User: The target is an antibiotic biosynthesis monooxygenase from Bacteroidales, or possibly one domain of it, and the binder is a nanobody.

Target sequence: MVRLNVSLITETEENAKKLEEVATELVAFSLRDKGCIDYDLYRSKTNNDRFLIIETWNSEEDLKAHSESDHFKRLVPEMEKLSKMTLEKFNF

Starting nanobody: EVQLVESGGGLVQAGGSLRLSCAASGSIGIIESMGWYRQAPGKQRVVVASIYIFEGDKYSNSVKGRFTISRDNAKNTVYLQMNSLKPEDTAVYYCWLKTLRGDEYWGQGTQVTVSS

A model of the two together, with the target as the first chain:
Amino acid sequence: MVRLNVSLITETEENAKKLEEVATELVAFSLRDKGCIDYDLYRSKTNNDRFLIIETWNSEEDLKAHSESDHFKRLVPEMEKLSKMTLEKFNF
Amino acid sequence: EVQLVESGGGLVQAGGSLRLSCAASGSIGIIESMGWYRQAPGKQRVVVASIYIFEGDKYSNSVKGRFTISRDNAKNTVYLQMNSLKPEDTAVYYCWLKTLRGDEYWGQGTQVTVSS
Repeated sequence: MVRLNVSLITETEENAKKLEEVATELVAFSLRDKGCIDYDLYRSKTNNDRFLIIETWNSEEDLKAHSESDHFKRLVPEMEKLSKMTLEKFNF
Repeated sequence: EVQLVESGGGLVQAGGSLRLSCAASGSIGIIESMGWYRQAPGKQRVVVASIYIFEGDKYSNSVKGRFTISRDNAKNTVYLQMNSLKPEDTAVYYCWLKTLRGDEYWGQGTQVTVSS
């Protein structure tokens, strides 16, 4: 299985509110992707400009297909404009 | 400005080992892949090893089992551990990086020389 931890840091509360909207839509679509085991958005209660998306995929093949989806291609670029994004991948 | 800086090259005898490092700095965005290419004298630049965020690690057949690529996400640094070096591994090794948006960056290269 594959775990992705996506860190998103926003500069303004306006960007954080917009990011929450865009990322919530991404979560809804991504949960329907083949091999998506878990996918959710979290906002830090101790660092208000920080969000985390935690994803679990059955395989790297399923994760790759997700990265090629229409919702990924539409929504992830918007999230990159709104935040500084970094990704960590773990195989287990 | 994104910069890739290689280190760890040098002269080594056949059978020896080297560890290459490549540090990425600047405002990079999401890194889709990082890796190493090499260019031997008079030849074209070819892939050695790559790390992909959405795929598994990949190695050229000529280095598989001898070289190991790894990444330190906290430091935006990629490493190439080169074991059992051969004279045919002599080349300039280039760090390479591609962002999710498709931007590509190259390091300046580091010379690896393996004497027989």

What is the site like?

Advisor: It spans helices and strands of the target. Leu4, Leu63, Phe72, Val76, Met85 and Leu87 offer nonpolar surface, while Glu60, Lys64, Glu80 and Lys89 supply charges. Every structure and outcome here is computed by a structure prediction model, and none is measured. Numbering is sequential along each chain, with no antibody scheme.

User: Call the best design so far the parent. What does E55D do to the starting nanobody?

Advisor: It is favored by the calculation and becomes the parent. The starting nanobody has no reliable placement. Now Asp55, in CDR2, packs and forms a salt bridge with target Lys64, and makes a backbone hydrogen bond to target Lys89. The charge is unchanged, so the shorter side chain probably fits better.

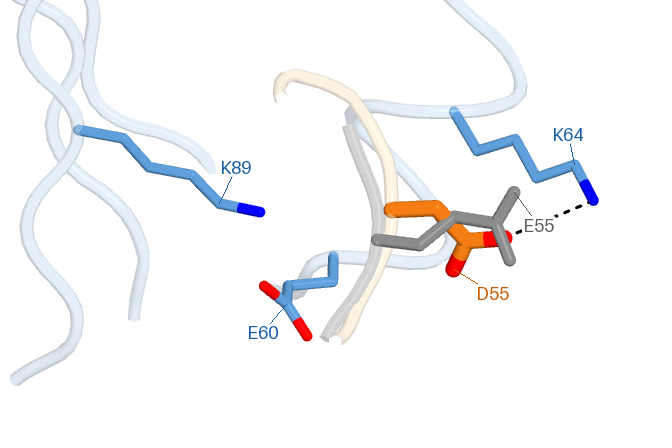
E55D, with the old side chain in gray, the new in orange, and target Glu60, Lys64 and Lys89 in blue. These views use one predicted model apiece and draw its polar contacts as dashes; the text follows the consensus of the predictions, so the two can differ.

User: What about F54W next door?

Advisor: The model makes it far less likely to bind. The parent's Phe54 nestles among target Leu4, Leu63, Ser67, Phe72 and Leu87, whereas the variant has no dependable pose. Tryptophan may be too large for this mostly nonpolar pocket.

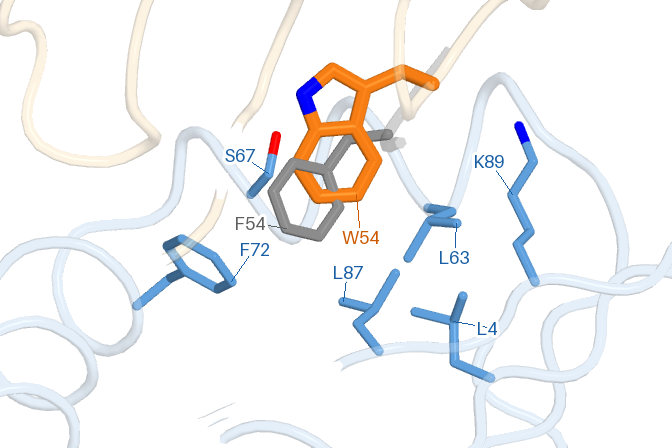
F54W among target Leu4, Leu63, Phe72 and Leu87.

User: And I30L/Y52K/D55I?

Advisor: Strongly disfavored, with no convincing placement. In the parent, CDR1's Ile30 lies against target Glu80, Met85 and Leu87, and CDR2's Tyr52 makes a backbone hydrogen bond to target Lys89. Isoleucine cannot reproduce Asp55's salt bridge, but any of these mutations could contribute.

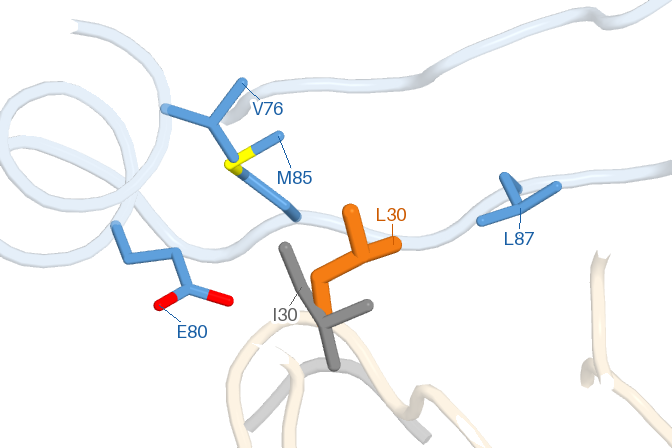
I30L beside target Glu80, Met85 and Leu87.

User: How does Y52R/L100I fare?

Advisor: Predicted binding is much less likely, and the pose is uncertain. The parent's Leu100, in CDR3, rests on target Phe72. Isoleucine changes that shape, while arginine brings positive charge near target Lys89. Either could be responsible.

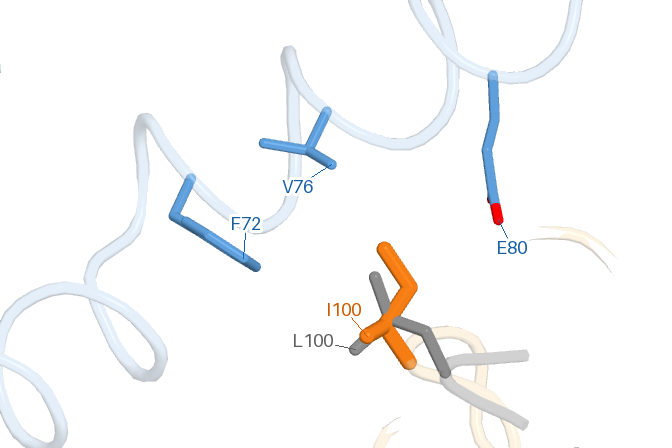
L100I with target Phe72, Val76 and Glu80.

User: What happens with D55Y/R101M?

Advisor: The calculation heavily disfavors it. Binder Asp55 and CDR3's Arg101 form salt bridges with target Lys64 and Glu80, respectively. Removing both charges plausibly explains why no clear pose remains.

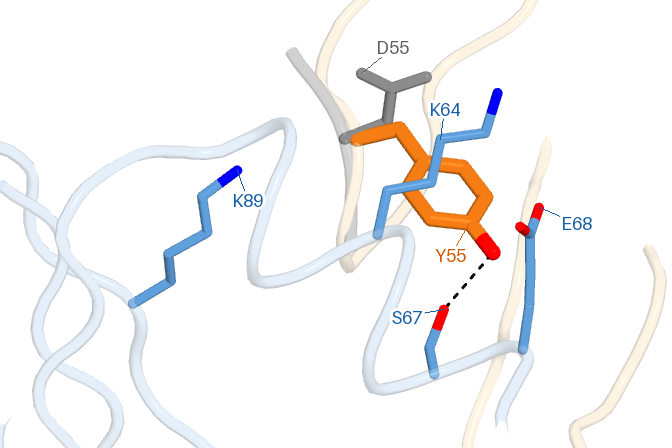
D55Y near target Lys64, Ser67, Glu68 and Lys89.

User: And I53Y/G56D/L100M?

Advisor: It is far less likely to bind, by the model, which cannot place it reliably. In the parent's CDR2, Ile53 packs against target Leu87 and Lys89, and Gly56 grazes target Glu60 and Lys89. Tyrosine may crowd the strand, aspartate may repel Glu60, and methionine may disturb the contact with target Phe72.

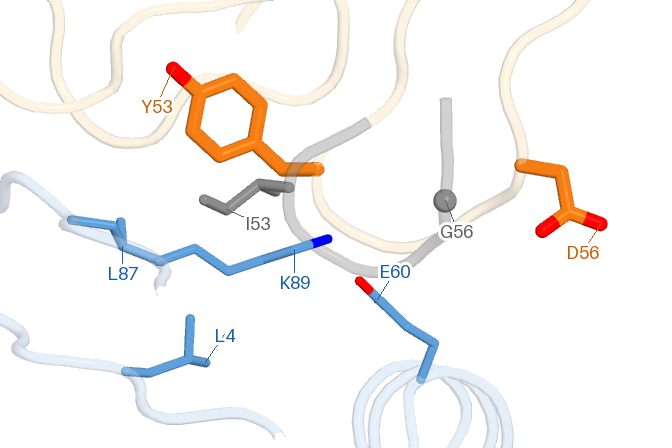
I53Y/G56D with target Glu60, Leu87 and Lys89.

User: What does I30L do alone?

Advisor: It is disfavored by the calculation. Leu30 keeps isoleucine's backbone hydrogen bond to target Glu80 and its packing with Glu80, Met85 and Leu87. Elsewhere, binder Phe54 loses contact with target Leu4, suggesting that a change in branching can be felt across the interface.

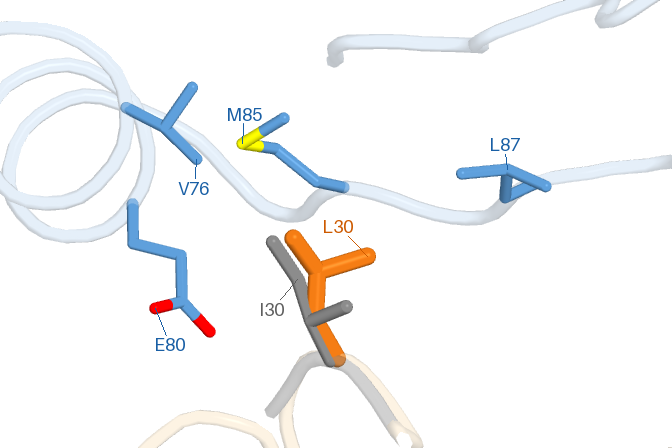
I30L alongside target Val76, Glu80, Met85 and Leu87.

User: How about F54H/D55N?

Advisor: The prediction strongly disfavors it and gives no trustworthy pose. Histidine is more polar than the phenylalanine in the target's pocket, and neutral asparagine cannot form a salt bridge with target Lys64. Their effects cannot be separated here.

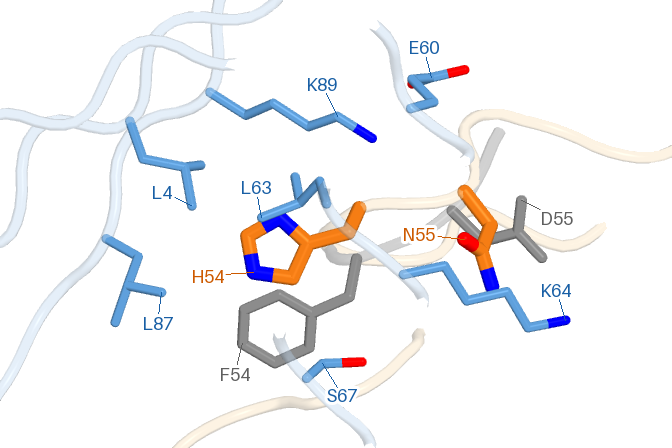
F54H/D55N laid onto the parent's pose, with target Leu63, Lys64 and Leu87.

User: And G29E/Y52P/F54I?

Advisor: Binding becomes far less likely in the model, with the placement unresolved. CDR1's Gly29 only brushes target Glu80, which glutamate might repel. Proline could distort the backbone that bonds to target Lys89, and isoleucine removes the aromatic ring from the pocket.

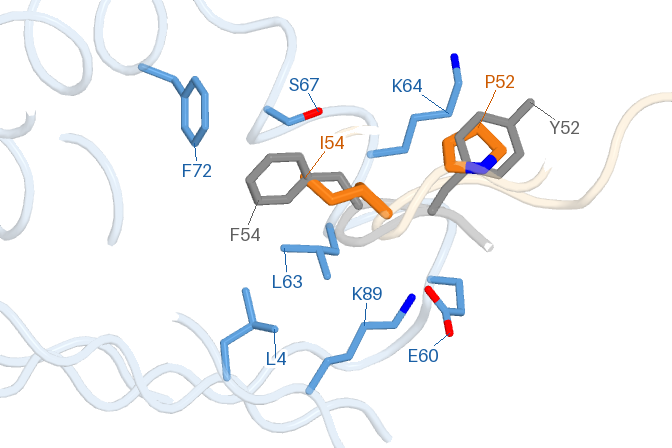
Y52P/F54I with target Leu4, Leu63, Phe72 and Lys89.

User: What of Y52V/F54Y/L100F?

Advisor: This variant is also heavily disfavored, and no firm pose emerges. Valine adds branching beside the backbone that meets target Lys89, tyrosine brings a hydroxyl to the nonpolar pocket, and phenylalanine adds bulk by target Phe72. No single cause is isolated.

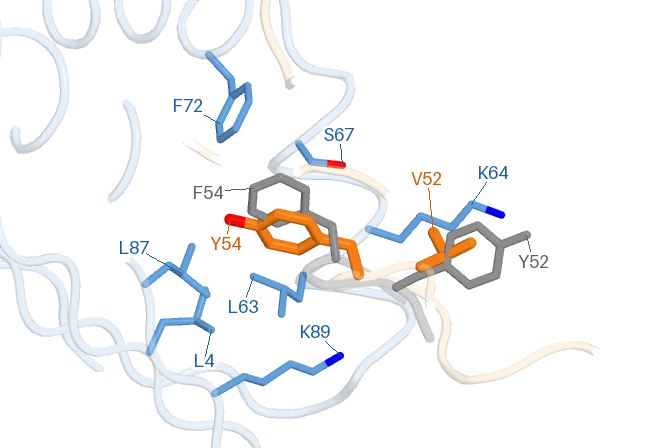
Y52V/F54Y with target Leu63, Phe72, Leu87 and Lys89.

User: What does G29N change?

Advisor: It is about as likely to bind as the parent, by the model, and is not kept. Gly29 skims target Glu80, and Asn29 adds only a faint touch on target Met85.

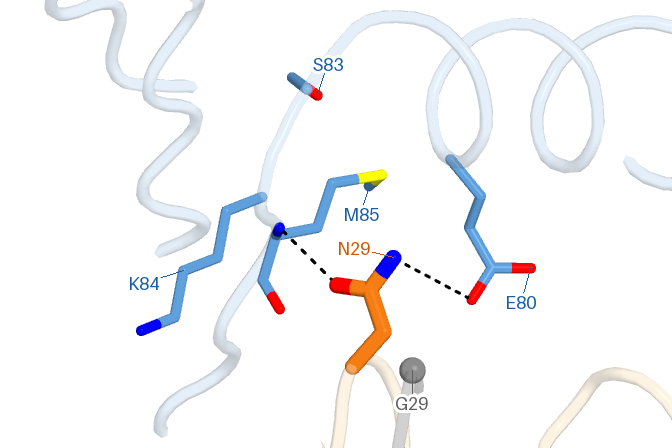
G29N near target Glu80, Ser83, Lys84 and Met85.

User: And Y52M/I53L/L100I?

Advisor: The calculation disfavors it by a wide margin. The parent's residues here meet target Lys89, Leu87 and Phe72, but the variant cannot be placed with confidence. All the replacements are nonpolar, so hydrophobicity alone seems insufficient.

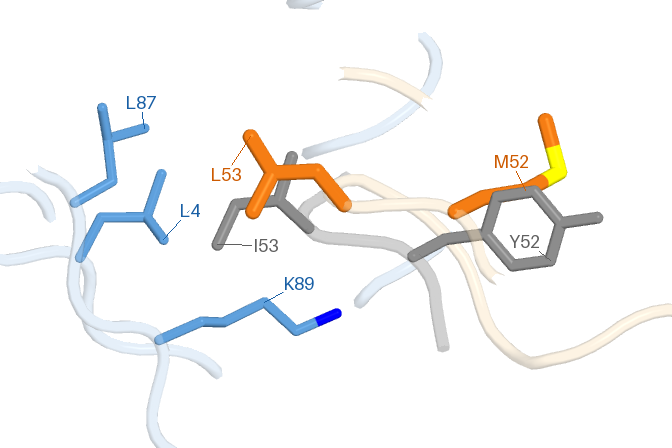
Y52M/I53L beside target Leu4, Leu87 and Lys89.

User: How does L100F do by itself?

Advisor: It is much less likely to bind, according to the model. Leucine's packing on target Phe72 gives way to an uncertain pose. Aromatic rings can pair well, but a larger, rigid side chain may not fit here.

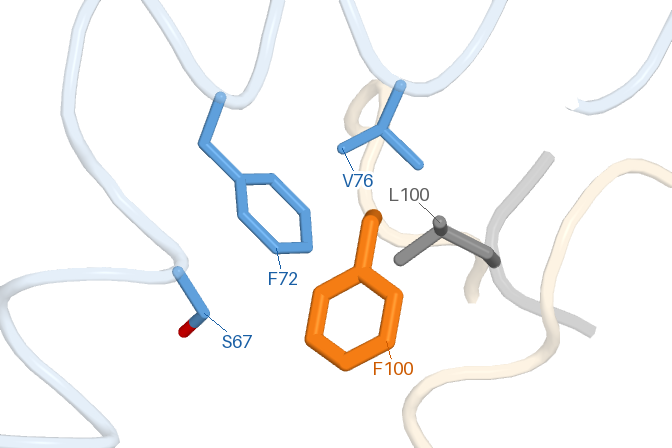
L100F with target Ser67, Phe72 and Val76.

User: And I53L by itself?

Advisor: Strongly disfavored by the calculation. Binder Ile53 packs against target Leu87 and Lys89 and makes a backbone hydrogen bond to Lys89; with leucine, no reliable pose survives. The two are isomers, which points to shape, perhaps leucine's branching farther from the backbone.

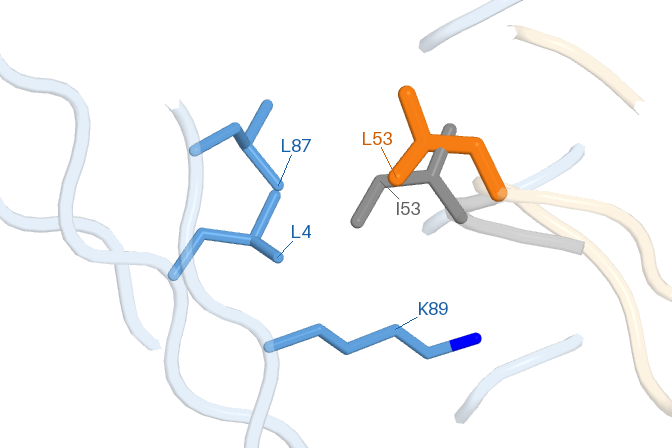
I53L with target Leu4, Leu87 and Lys89.

User: What about I30N/I53Q/G56R?

Advisor: The model finds binding far less likely and settles on no placement. Polar amides replace the isoleucines that cover target Leu87, and a long, charged arginine replaces glycine near target Glu60 and Lys89. Lost nonpolar packing and crowding are both plausible.

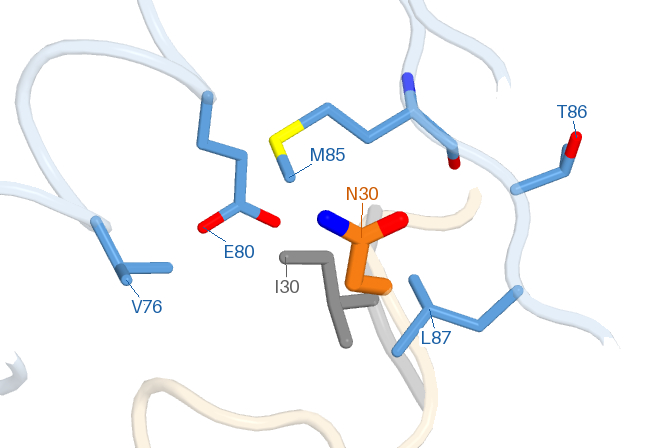
I30N laid onto the parent's pose, with target Glu80, Met85 and Leu87.

User: And I53V/D55E/D103A?

Advisor: It is heavily disfavored, with no credible pose. Valine trims the side chain against target Leu87, and CDR3's Asp103 has no lasting target contact to lose. Restoring the starting glutamate opposite target Lys64 is a likely culprit, though this variant does not isolate it.

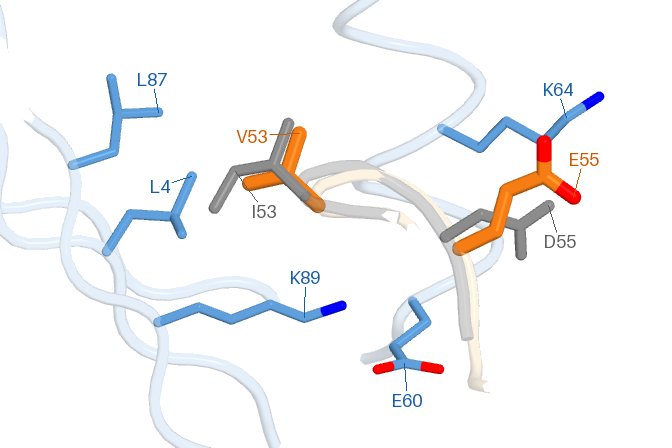
I53V/D55E with target Lys64, Leu87 and Lys89.

User: What about G29N/I53A?

Advisor: The calculation favors it, and it becomes the parent, retaining E55D. Ala53 keeps the packing on target Leu87 and the backbone hydrogen bond to Lys89, but no longer packs against Lys89. Asn29 lightly touches target Glu80 and Met85. Binder Leu100 gains packing on Glu80, while binder Ile30 loses its hydrogen bond to Glu80 and its packing on Glu80 and Leu87.

Since G29N alone changes little, I53A probably drives the gain, alone or together with it. A small side chain may let the loops settle differently.

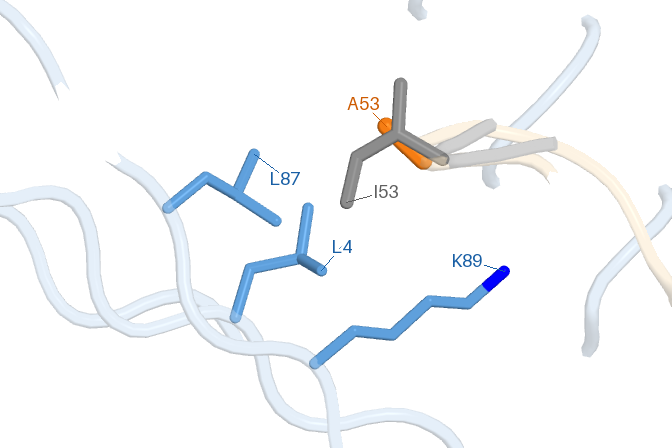
I53A beside target Leu4, Leu87 and Lys89.

User: How does I28Y/I30F/L100R fare on that parent?

Advisor: By the model, it is far less likely to bind, and its pose is unreliable. In the parent, CDR1's Ile28 grazes target Lys84, Met85 and Thr86, Ile30 packs and pairs backbones with target Met85, and Leu100 leans on target Glu80. Larger side chains may overcrowd this region, even though arginine could complement Glu80.

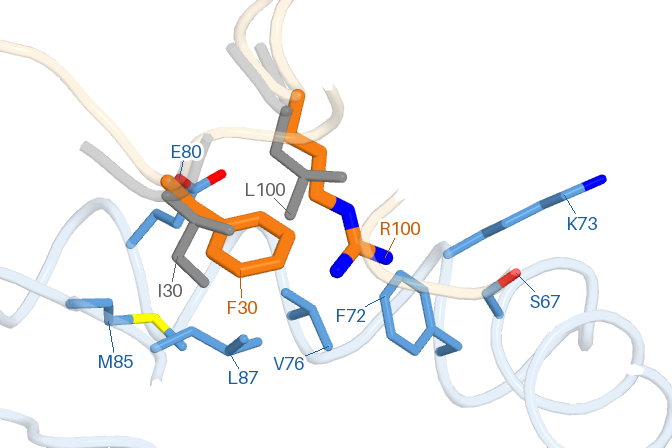
I30F/L100R laid onto the parent's pose, with target Phe72, Glu80 and Met85.

User: And E32N/Y52H/G56A?

Advisor: It is more likely to bind, by the model, and is carried forward. Ala56 packs against target Glu60, which glycine only brushes, and His52 retains the backbone hydrogen bond to target Lys89. CDR1 position 32 has no steady target contact before or after. Elsewhere, binder Asn29 gains hydrogen bonds to the backbone of target Glu80 and Met85, while binder Phe54 loses a backbone hydrogen bond with target Lys64. The new contacts may explain the gain, but no single mutation can take the credit.

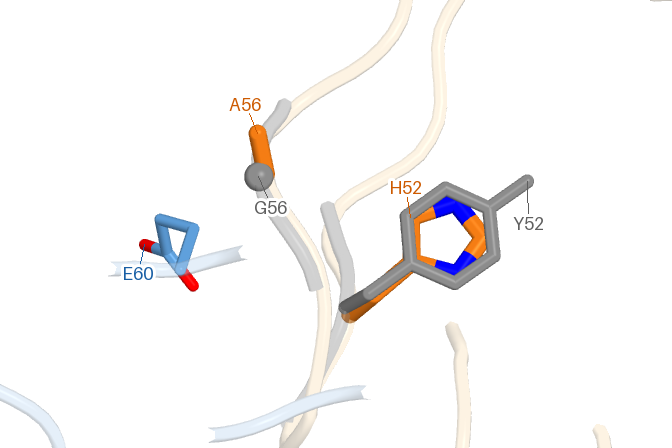
Y52H/G56A with target Glu60.

User: Which design is best overall?

Advisor: The one carrying G29N/E32N/Y52H/I53A/E55D/G56A. The calculation favors it greatly over the start, although its predicted interface is only moderately confident.

Its sequence: EVQLVESGGGLVQAGGSLRLSCAASGSINIINSMGWYRQAPGKQRVVVASIHAFDADKYSNSVKGRFTISRDNAKNTVYLQMNSLKPEDTAVYYCWLKTLRGDEYWGQGTQVTVSS

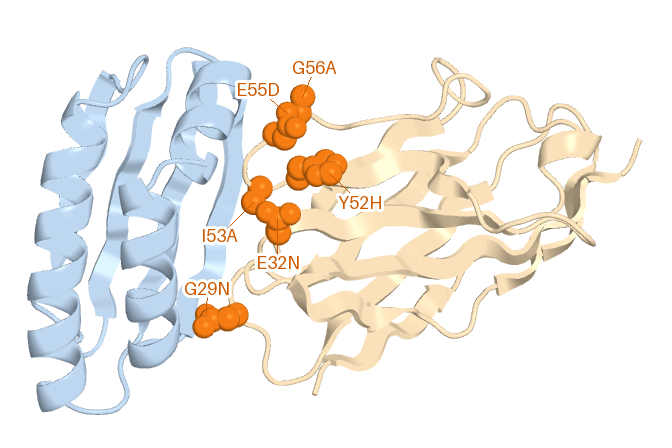
The whole final complex, with the target pale blue, the binder pale orange, and side chains that differ from the start as orange spheres.

User: What does this target want from a binder?

Advisor: The predictions favor an interface centered on CDR2. Binder Phe54 fills the pocket of target Leu4, Leu63, Ser67, Phe72 and Leu87, and the short, acidic Asp55 pairs with target Lys64. Binder positions 52, 53 and 55 make backbone hydrogen bonds to target Lys89. Alanines at 53 and 56 sit against target Leu87 and Glu60, though each arrives with other mutations.

In the other loops, the favored design has polar Asn29 bonding to the target backbone, nonpolar Ile30 against target Met85, Leu100 against target Phe72 and Glu80, and Arg101 against Glu80.

The clearest things to avoid in the binder are tryptophan at 54, glutamate at 55, leucine at 30 or 53, and phenylalanine at 100. Other replacements are disfavored only in combination, so their individual effects are uncertain. In these predictions, a side chain needs a suitable size and branching as well as suitable chemistry.